A phenylalanine on a loop between helices is the landmark of this site on the target, a PE domain-containing protein from Acidobacteriaceae. The binder is an antibody Fv with a heavy chain (HC) and a light chain (LC). Every structure and binding outcome here is a computer prediction, and none has been measured.

Target sequence: MSREINITVGSDTAATQLRQDFDELIARVNGDMMFQSIQADDPVSVEAAVTNAERSIDAHLREFTENGALQSLAGEIKQQFRESIEAQAKAAAQYAR

Starting binder: VH: EVKLVESGGGLVKPGGSLKLSCAASGFSIGISIMSWVRQTADKRLEWVASINEFGLTLYSGSVKGRFTISRDIARNILYLQMSSLRSEDTAMYYCARVDIDTRAFIHWGQGTLVTVSS VL: DVVVTQTPLSLPVSLGDQASISCRSSEVLVDSDGNTYLEWYLQKPGQSPKLLIYKVSNRFPGVPDRFSGSGSGTDFTLKISRVEAEDLGVYYCFDVRGNTFKFGGGTKLEIK

Computed backbone of the complex, before any changes:
Amino acid sequence: MSREINITVGSDTAATQLRQDFDELIARVNGDMMFQSIQADDPVSVEAAVTNAERSIDAHLREFTENGALQSLAGEIKQQFRESIEAQAKAAAQYAR
Amino acid sequence: EVKLVESGGGLVKPGGSLKLSCAASGFSIGISIMSWVRQTADKRLEWVASINEFGLTLYSGSVKGRFTISRDIARNILYLQMSSLRSEDTAMYYCARVDIDTRAFIHWGQGTLVTVSS
Amino acid sequence: DVVVTQTPLSLPVSLGDQASISCRSSEVLVDSDGNTYLEWYLQKPGQSPKLLIYKVSNRFPGVPDRFSGSGSGTDFTLKISRVEAEDLGVYYCFDVRGNTFKFGGGTKLEIK
């Protein structure tokens, strides 16, 4: 005989904030890296670009210190940037030579 | 000689979608920074999106989440997929090549007109 | 939020006059690498924009030497020492900094 209203509280807001903060972090890092020049056939130059991306990630993560979930993604984000930079450098070196 | 030719503009209703193309020649978009820039009827210019040689993308706040810049390196074509179009998106859309050292738009296409109207 | 303001909005001149166009940014335009990426473009009627000046004061190849750029910090100027008919159109300054890219509102150079 009773009508019950169930309200879910909390977790959707945290997931939304994580996605927003992640997207903003990526945008800031992409801004830093947009004009990065790489000699695609020089492994030292490629590794320097990876190091610059990792520094940019660390620097911008300091702007989100209250987001512990985002902080815990640092390694994954760095690995994704490394893989992308290395793959694009490999592809560019093939067409440059 | 560098050449950029946009296409795919037209009339579309609010909430609709449209995909713009930019055919490039005289250089490889795969080793270039490429951008979309739009000009509204009042002649104001607005940067829309950029993609660099590593595929990193950057969007203006006004289009983020609705537009996607992409490229087909083998065909040397830059794209702009536009979704959830609004009347404010009505503009002439230019494709442009960015010089990495000067960060300037050194080559521009002729533009393609997008009209978002009910 | 960065605001880039051009003045004047319209600049009527006679051929042969000197013209001066101002670009002002709400924030200092020095990038972390020490460079200022402030550019000037001209859009002639019926054409797409074309680059005139990059990094404040450098003329792009093919741009006549009657065009000069100057400025620092928040205030930048484009000067045309002797206006010619092919100089007529709309001039834009452009600011590239971080992930923020902003055009000025434009200045129409036109004959009196």
């Amino acid at each position: 005989m009773s009508r019950e209203i169930n309200i879910t509280v909390g977790s959707d807001t945290a997931a939304t904030q994580l996605r927003q903060d992640f997207d903003e972090l990526i945008a800031r890092v992409n801004g830093d890296m947009m004009f990065q020049s790489i000699q695609a056939d020089d492994p030292v130059s490629v590794e320097a670009a990876v190091t610059n991306a990792e520094r940019s990630i660390d620097a911008h993560l300091r702007e989100f210190t209250e987001n512990g979930a985002l902080q815990s993604l640092a390694g994954e984000i760095k690995q994704q940037f490394r893989e992308s930079i290395e793959a694009q450098a490999k592809a560019a070196a093939q067409y440059a030579r | 000689e560098v050449k950029l030719v946009e296409s795919g503009g037209g009339l579309v209703k609010p909430g609709g979608s449209l995909k713009l193309s930019c055919a490039a020649s005289g250089f490889s978009i795969g080793i270039s920074i490429m951008s979309w820039v739009r000009q509204t009827a009042d002649k104001r210019l607005e940067w829309v999106a950029s993609i660099n040689e590593f595929g990193l993308t950057l969007y203006s706040g006004s289009v983020k989440g609705r537009f996607t810049i992409s490229r087909d390196i083998a065909r040397n074509i830059l794209y702009l997929q536009m979704s959830s179009l609004r009347s404010e998106d009505t503009a002439m859309y230019y494709c442009a090549r960015v010089d990495i050292d000067t960060r300037a738009f050194i080559h521009w296409g002729q533009g393609t007109l997008v009209t978002v109207s009910s | 939020d960065v605001v880039v303001t051009q003045t004047p909005l319209s600049l009527p001149v006679s051929l042969g006059d000197q013209a001066s166009i101002s670009c002002r940014s709400s924030e200092v335009l020095v990038d972390s690498d020490g460079n200022t990426y402030l550019e000037w473009y001209l859009q002639k009627p019926g054409q797409s924009p074309k680059l005139l000046i990059y990094k404040v004061s450098n003329r792009f190849p093919g741009v006549p030497d009657r065009f000069s750029g100057s400025g620092s910090g928040t205030d930048f100027t484009l000067k045309i020492s002797r206006v010619e008919a092919e100089d007529l159109g709309v001039y834009y300054c452009f600011d590239v900094r971080g992930n923020t890219f902003k055009f000025g509102g434009g200045t129409k150079l036109e004959i009196k």

Numbering runs sequentially along each chain, not by an antibody scheme. Binder residues carry HC or LC, and unprefixed residues, such as that phenylalanine, F35, are the target's. Each step is compared with the parent sequence, the best design up to that point.

## Step 1: HC I33E

HC I33, in CDR-H1, rests against target M34 and F35. Should HC I33E be considered a downgrade from the parent sequence?

Yes, it is a predicted downgrade. The glutamate reaches the same residues, but HC S50 loses M34 and HC I100 loses S37, while HC L58 picks up M34. Burying a charge against these hydrophobic side chains is probably costly.

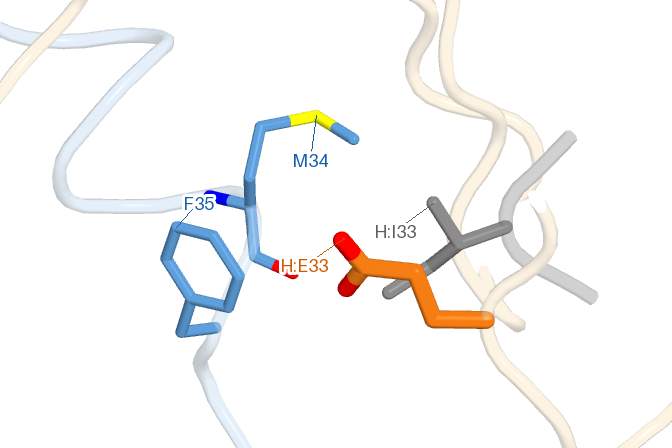
HC I33E beside target M34 and F35, with the old side chain gray, the new one orange and target residues blue. The close-ups each come from a single predicted structure, whose polar contacts are dashed; the description keeps to bonds found in a majority of the models.

## Step 2: HC N52L

HC N52, in CDR-H2, hydrogen-bonds to the backbone of target M33 and M34 and lies against M34. Would HC N52L bind any differently?

Yes, it is predicted to bind far more weakly, and the complex can no longer be modelled reliably. Leucine is close to asparagine in size, but its side chain cannot hydrogen-bond, which suggests that those backbone bonds anchor the loop.

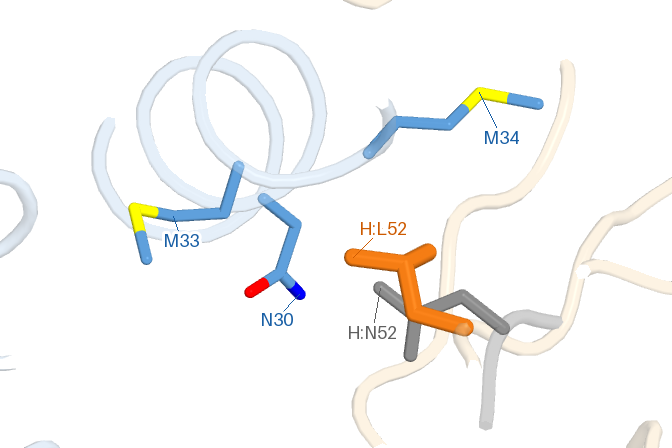
HC N52L with target N30, M33 and M34.

## Step 3: HC L56N

HC L56, also in CDR-H2, sits against target N30, M33 and F81. Is HC L56N predicted to be an improvement?

No, it is a setback. The asparagine hydrogen-bonds to Q88 and its backbone bonds to that of M1, but the leucine's packing is gone, and HC L58 loses A27. The new polar bonds apparently do not repay the lost hydrophobic contact.

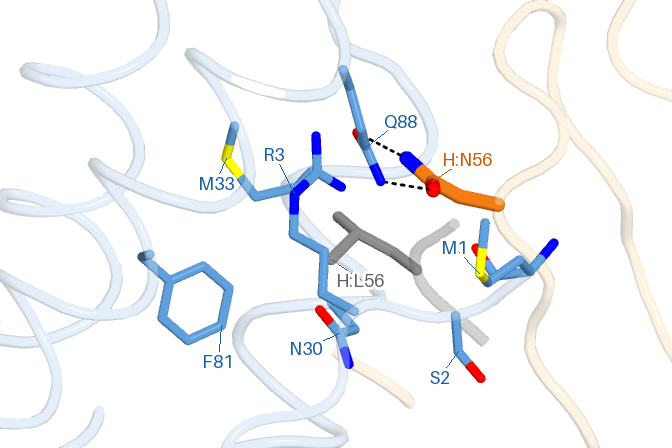
HC L56N among target residues including M1, N30, M33, F81 and Q88.

## Step 4: HC L58R + LC F101L

HC L58 in CDR-H2 touches target A27, and LC F101 in CDR-L3 meets F35. Should HC L58R + LC F101L be a priority to make?

No, predicted binding falls. The arginine lies along N30, G31 and M34, and HC F54 gains A49, but LC L101 holds no lasting contact. Removing an aromatic neighbour of F35 is a plausible cause, though neither swap is tested alone.

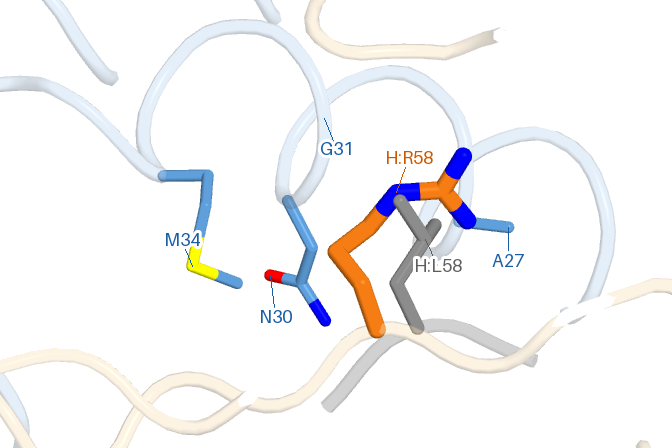
HC L58R with target A27, N30, G31 and M34.

## Step 5: HC I100Q

HC I100, in CDR-H3, leans on target F35 and S37. In what direction, if any, would HC I100Q move binding?

Predicted binding stays about where it is. Glutamine keeps both contacts and adds hydrogen bonds to the backbone of F35 and Q36. These may only offset the cost of taking its amide out of water.

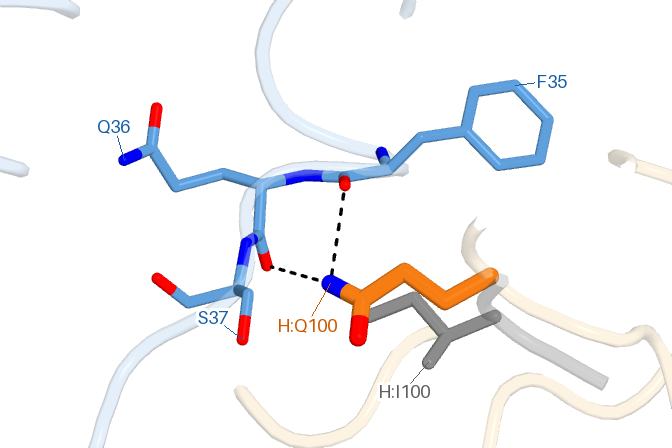
HC I100Q beside target F35, Q36 and S37.

## Step 6: HC I100L

The parent sequence still has HC I100 against target F35 and S37. Does HC I100L weaken the interaction?

No, the modelled interaction is essentially unaffected. Leucine covers the same residues, as befits a side chain of similar size and character. Elsewhere HC R71 gains a hydrogen bond to Q88 and HC L56 loses N30.

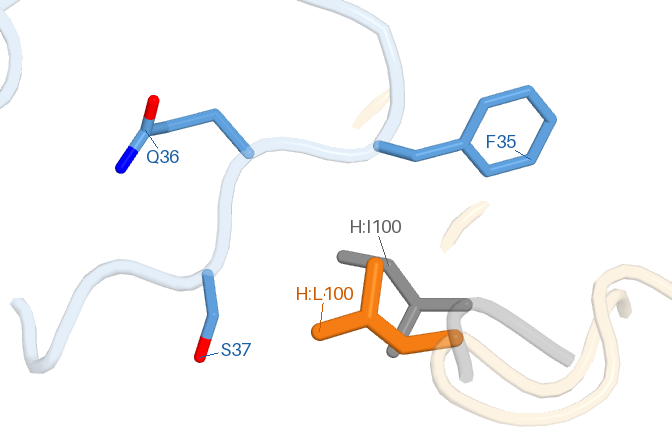
HC I100L with target F35, Q36 and S37.

## Step 7: HC I100A

HC I100A removes most of the side chain that meets target F35 and S37. Does that count as a downgrade?

No, the prediction is a lateral move. Alanine only grazes F35, while HC V98 comes into contact with it. With glutamine, leucine and alanine all tolerated, this position seems to contribute little, and the isoleucine stays.

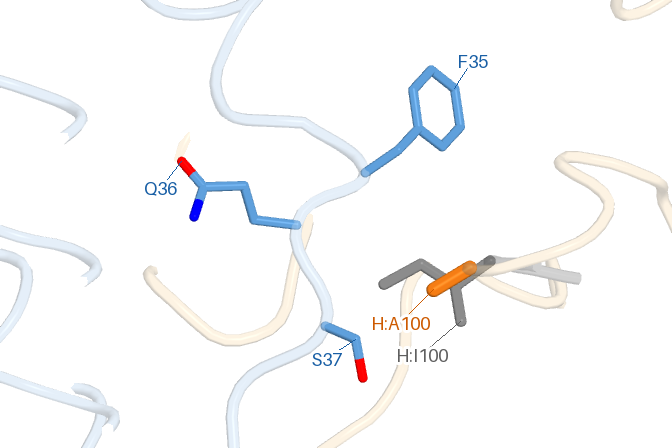
HC I100A near target F35, Q36 and S37.

## Step 8: HC E53Q + LC G98N

HC E53 in CDR-H2 only brushes target I38 and Q88, and LC G98 in CDR-L3 hardly reaches G31. Would HC E53Q + LC G98N bind any differently?

Yes, it is predicted to bind more strongly, and both swaps enter the parent sequence. HC Q53 settles against I38 and LC N98 against G31. HC F54 also gains A49, HC L58 gains M34, and HC R71 hydrogen-bonds to Q88. Removing a charge beside hydrophobic I38 may help, as may filling the space by G31, but their shares cannot be separated.

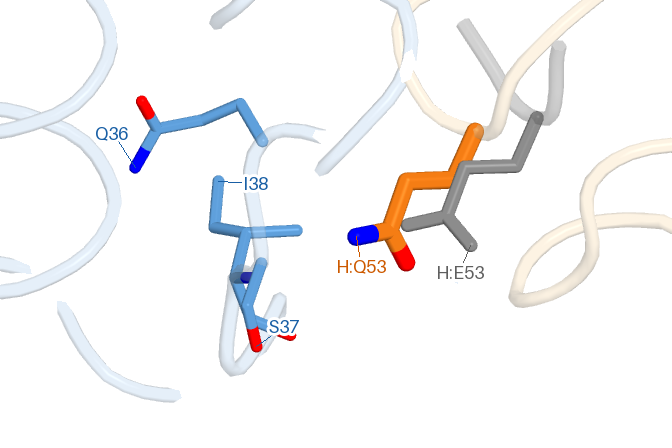
HC E53Q with target Q36, S37 and I38.

## Step 9: HC I33Q

HC I33 still lies against target M34 and F35. Is HC I33Q expected to improve on the parent sequence?

No, it is expected to lose ground. Glutamine keeps both contacts, but HC Q53 loses I38, HC F54 loses A49 and HC L58 loses N30. Since a neutral amide suffers as well as glutamate, the trouble is probably polarity and not just charge.

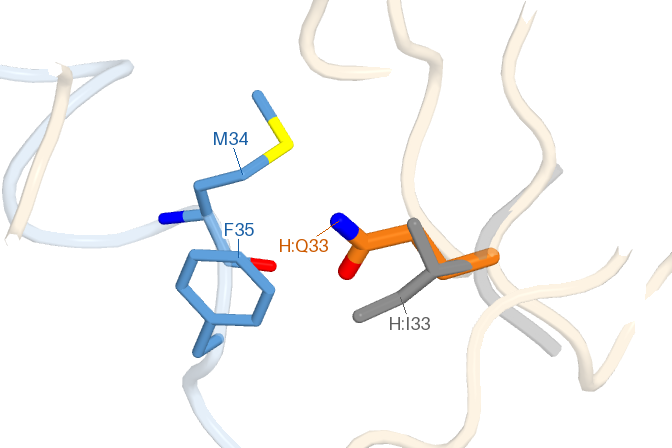
HC I33Q beside target M34 and F35.

## Step 10: HC I33V

HC I33V trims one carbon from the isoleucine touching target M34 and F35. Does it deserve priority?

Not particularly, as computed binding is about unchanged, and the swap is not kept. Valine holds F35 and gives up M34. A compact hydrophobic group against F35 appears to be enough.

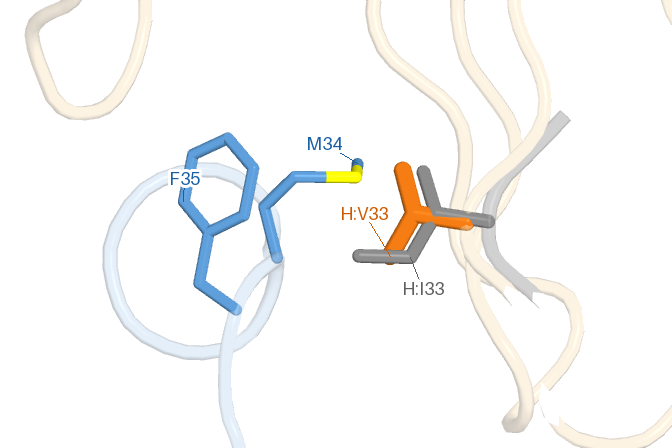
HC I33V with target M34 and F35.

## Step 11: HC I33W

HC I33W puts tryptophan where isoleucine meets target M34 and F35. Which way, if any, would binding move?

Sharply downward, in the prediction. No dependable bound arrangement emerges, so there are no new contacts to read. The likely problem is a double ring too bulky for a space that suits isoleucine or valine.

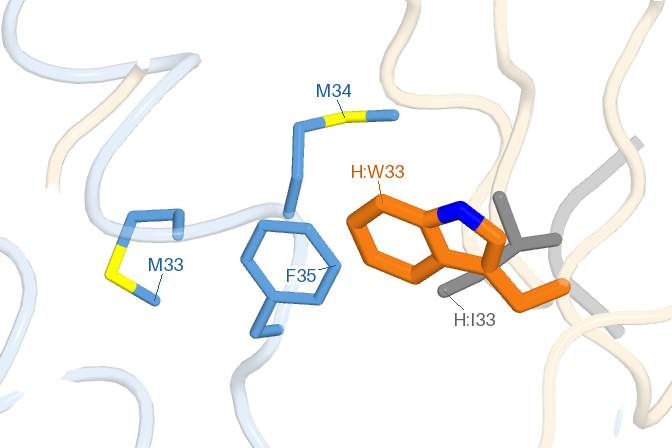
HC I33W with target M33, M34 and F35.

## Step 12: HC V98P

HC V98, in CDR-H3, makes only glancing contact with target F35. Does HC V98P weaken the interaction?

No, the modelled interaction tightens, and the proline is carried forward. It too only skims F35. Elsewhere HC I31 gains A92 and LC N98 gains D32, while HC Q53, HC F54 and HC A74 lose I38, A49 and Y95 respectively. These contacts do not clearly explain the gain; proline may hold the loop in a favorable shape.

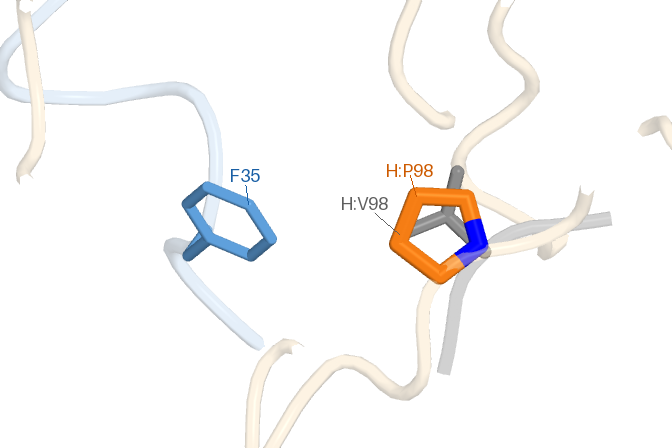
HC V98P near target F35.

## Step 13: HC D99P

Next along the loop, HC D99 also just grazes target F35. Should HC D99P be regarded as a downgrade?

Yes, predicted binding drops. This proline has no consistent target contact, although HC I31 gains A96, HC Q53 regains I38 and HC F54 regains A49. The contacts leave the drop unexplained, but a second consecutive proline may distort CDR-H3.

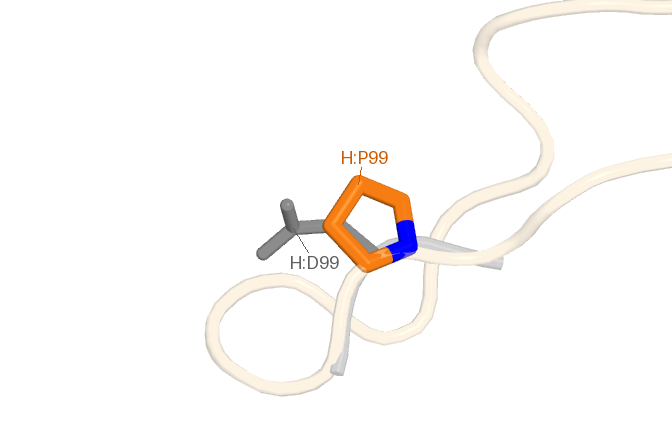
HC D99P, with no target residue close enough to be drawn.

## Step 14: HC Q53E + HC R103E

HC Q53 now hydrogen-bonds to the backbone of target Q36, and HC R103 in CDR-H3 lies against F35. Would HC Q53E + HC R103E change binding?

Yes, it is predicted to be far weaker, with no trustworthy placement on the target. Both swaps put negative charge near a largely hydrophobic loop, and arginine generally suits an aromatic face better than glutamate does. Either or both could be responsible.

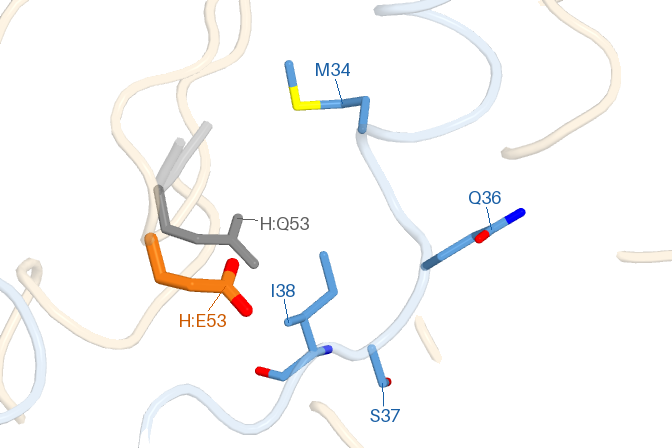
HC Q53E with target M34, Q36, S37 and I38.

## Step 15: HC R103K + LC N98G

HC R103 flanks target F35, and LC N98 touches D32. Is HC R103K + LC N98G predicted to be an improvement?

No, it falls behind the parent sequence. Lysine still meets F35, but glycine gives up D32 and scarcely reaches G31. Among other shifts, LC V96 loses F35 as HC P98 gains it, and HC I31 loses A92. The result fits a useful role for LC N98, though the lysine may also carry a cost.

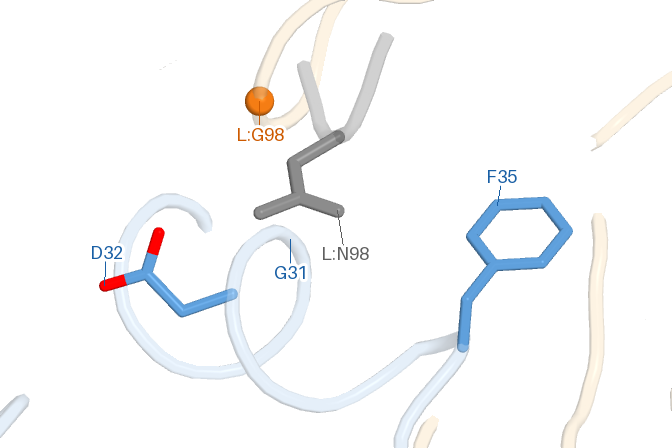
LC N98G with target G31, D32 and F35.

## Step 16: HC L56F

HC L56 rests on target N30, M33 and F81. Should HC L56F be prioritized when choosing binders to make?

Yes, predicted binding rises, and the swap joins the parent sequence. Phenylalanine keeps those contacts and extends to M1 and S84. HC I31 gains Y95, HC Q53 hydrogen-bonds to Q88, and LC N99 bonds to the R28 backbone. The ring probably fills this hydrophobic patch more fully than leucine, consistent with the loss predicted for small, polar asparagine.

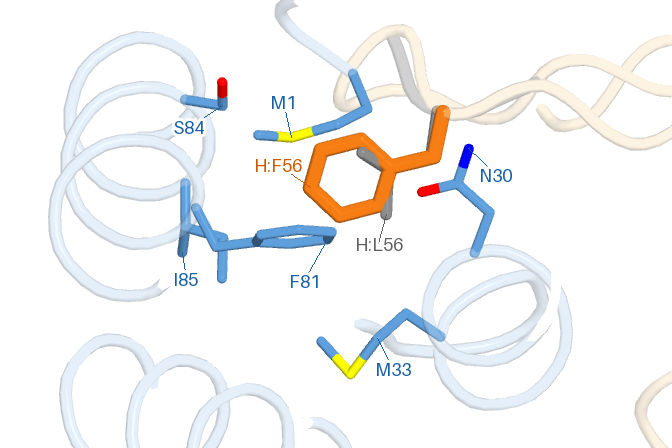
HC L56F among target M1, N30, M33, F81, S84 and I85.

## Step 17: HC G30A + HC F56L

The backbone of HC G30, in CDR-H1, hydrogen-bonds to target Q88, while HC F56 spans M1, N30, M33, F81 and S84. In what direction, if any, would HC G30A + HC F56L move binding?

Downward, by prediction. Alanine touches A92 and Y95 but lacks the Q88 bond, and leucine no longer reaches M1 or S84. HC Q53 and HC F54 also trade Q88 for other contacts. Undoing the previous swap probably explains at least part of the loss, and the alanine's own effect is unknown.

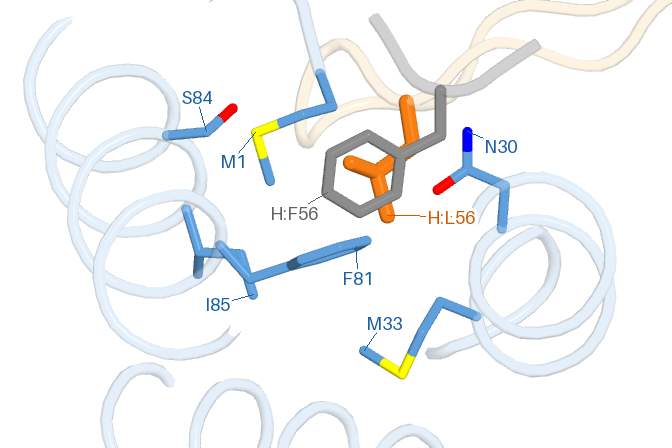
HC F56L among target M1, N30, M33, F81, S84 and I85.

## What does this target want from a binder?

The best design carries HC E53Q + HC L56F + HC V98P + LC G98N. It is predicted to bind far better than the starting binder, with a confidently modelled interface.

Final binder: VH: EVKLVESGGGLVKPGGSLKLSCAASGFSIGISIMSWVRQTADKRLEWVASINQFGFTLYSGSVKGRFTISRDIARNILYLQMSSLRSEDTAMYYCARPDIDTRAFIHWGQGTLVTVSS VL: DVVVTQTPLSLPVSLGDQASISCRSSEVLVDSDGNTYLEWYLQKPGQSPKLLIYKVSNRFPGVPDRFSGSGSGTDFTLKISRVEAEDLGVYYCFDVRNNTFKFGGGTKLEIK

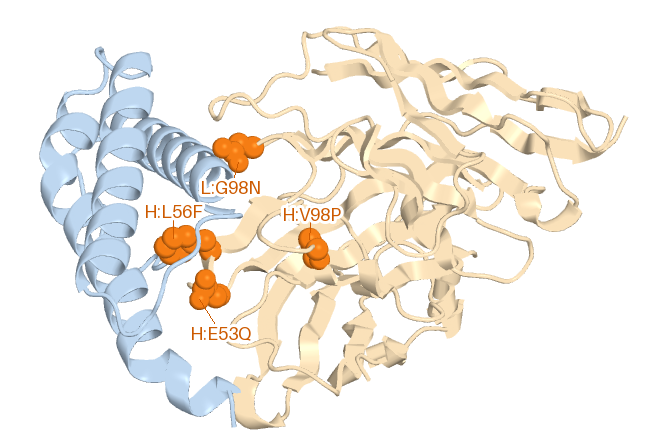
The whole final complex, with the target pale blue, the binder pale orange and side chains that differ from the start as orange spheres.

The predictions favor a close, largely hydrophobic fit around target M34 and F35. HC position 33 does best with isoleucine or valine, while HC R103, LC V96 and LC F101 also border F35. HC N52 appears to secure the neighbouring target backbone through its amide. At HC position 56, facing M33 and F81, phenylalanine is preferred to leucine, and leucine to asparagine.

They also favor proline at HC position 98 and, as a pair, the neutral amides HC Q53 and LC N98. HC position 100 accepts varied side chains without gain. The changes they disfavor are polar or very bulky residues at HC position 33, loss of the HC N52 hydrogen bonds, proline at HC position 99, and glutamates together at HC positions 53 and 103.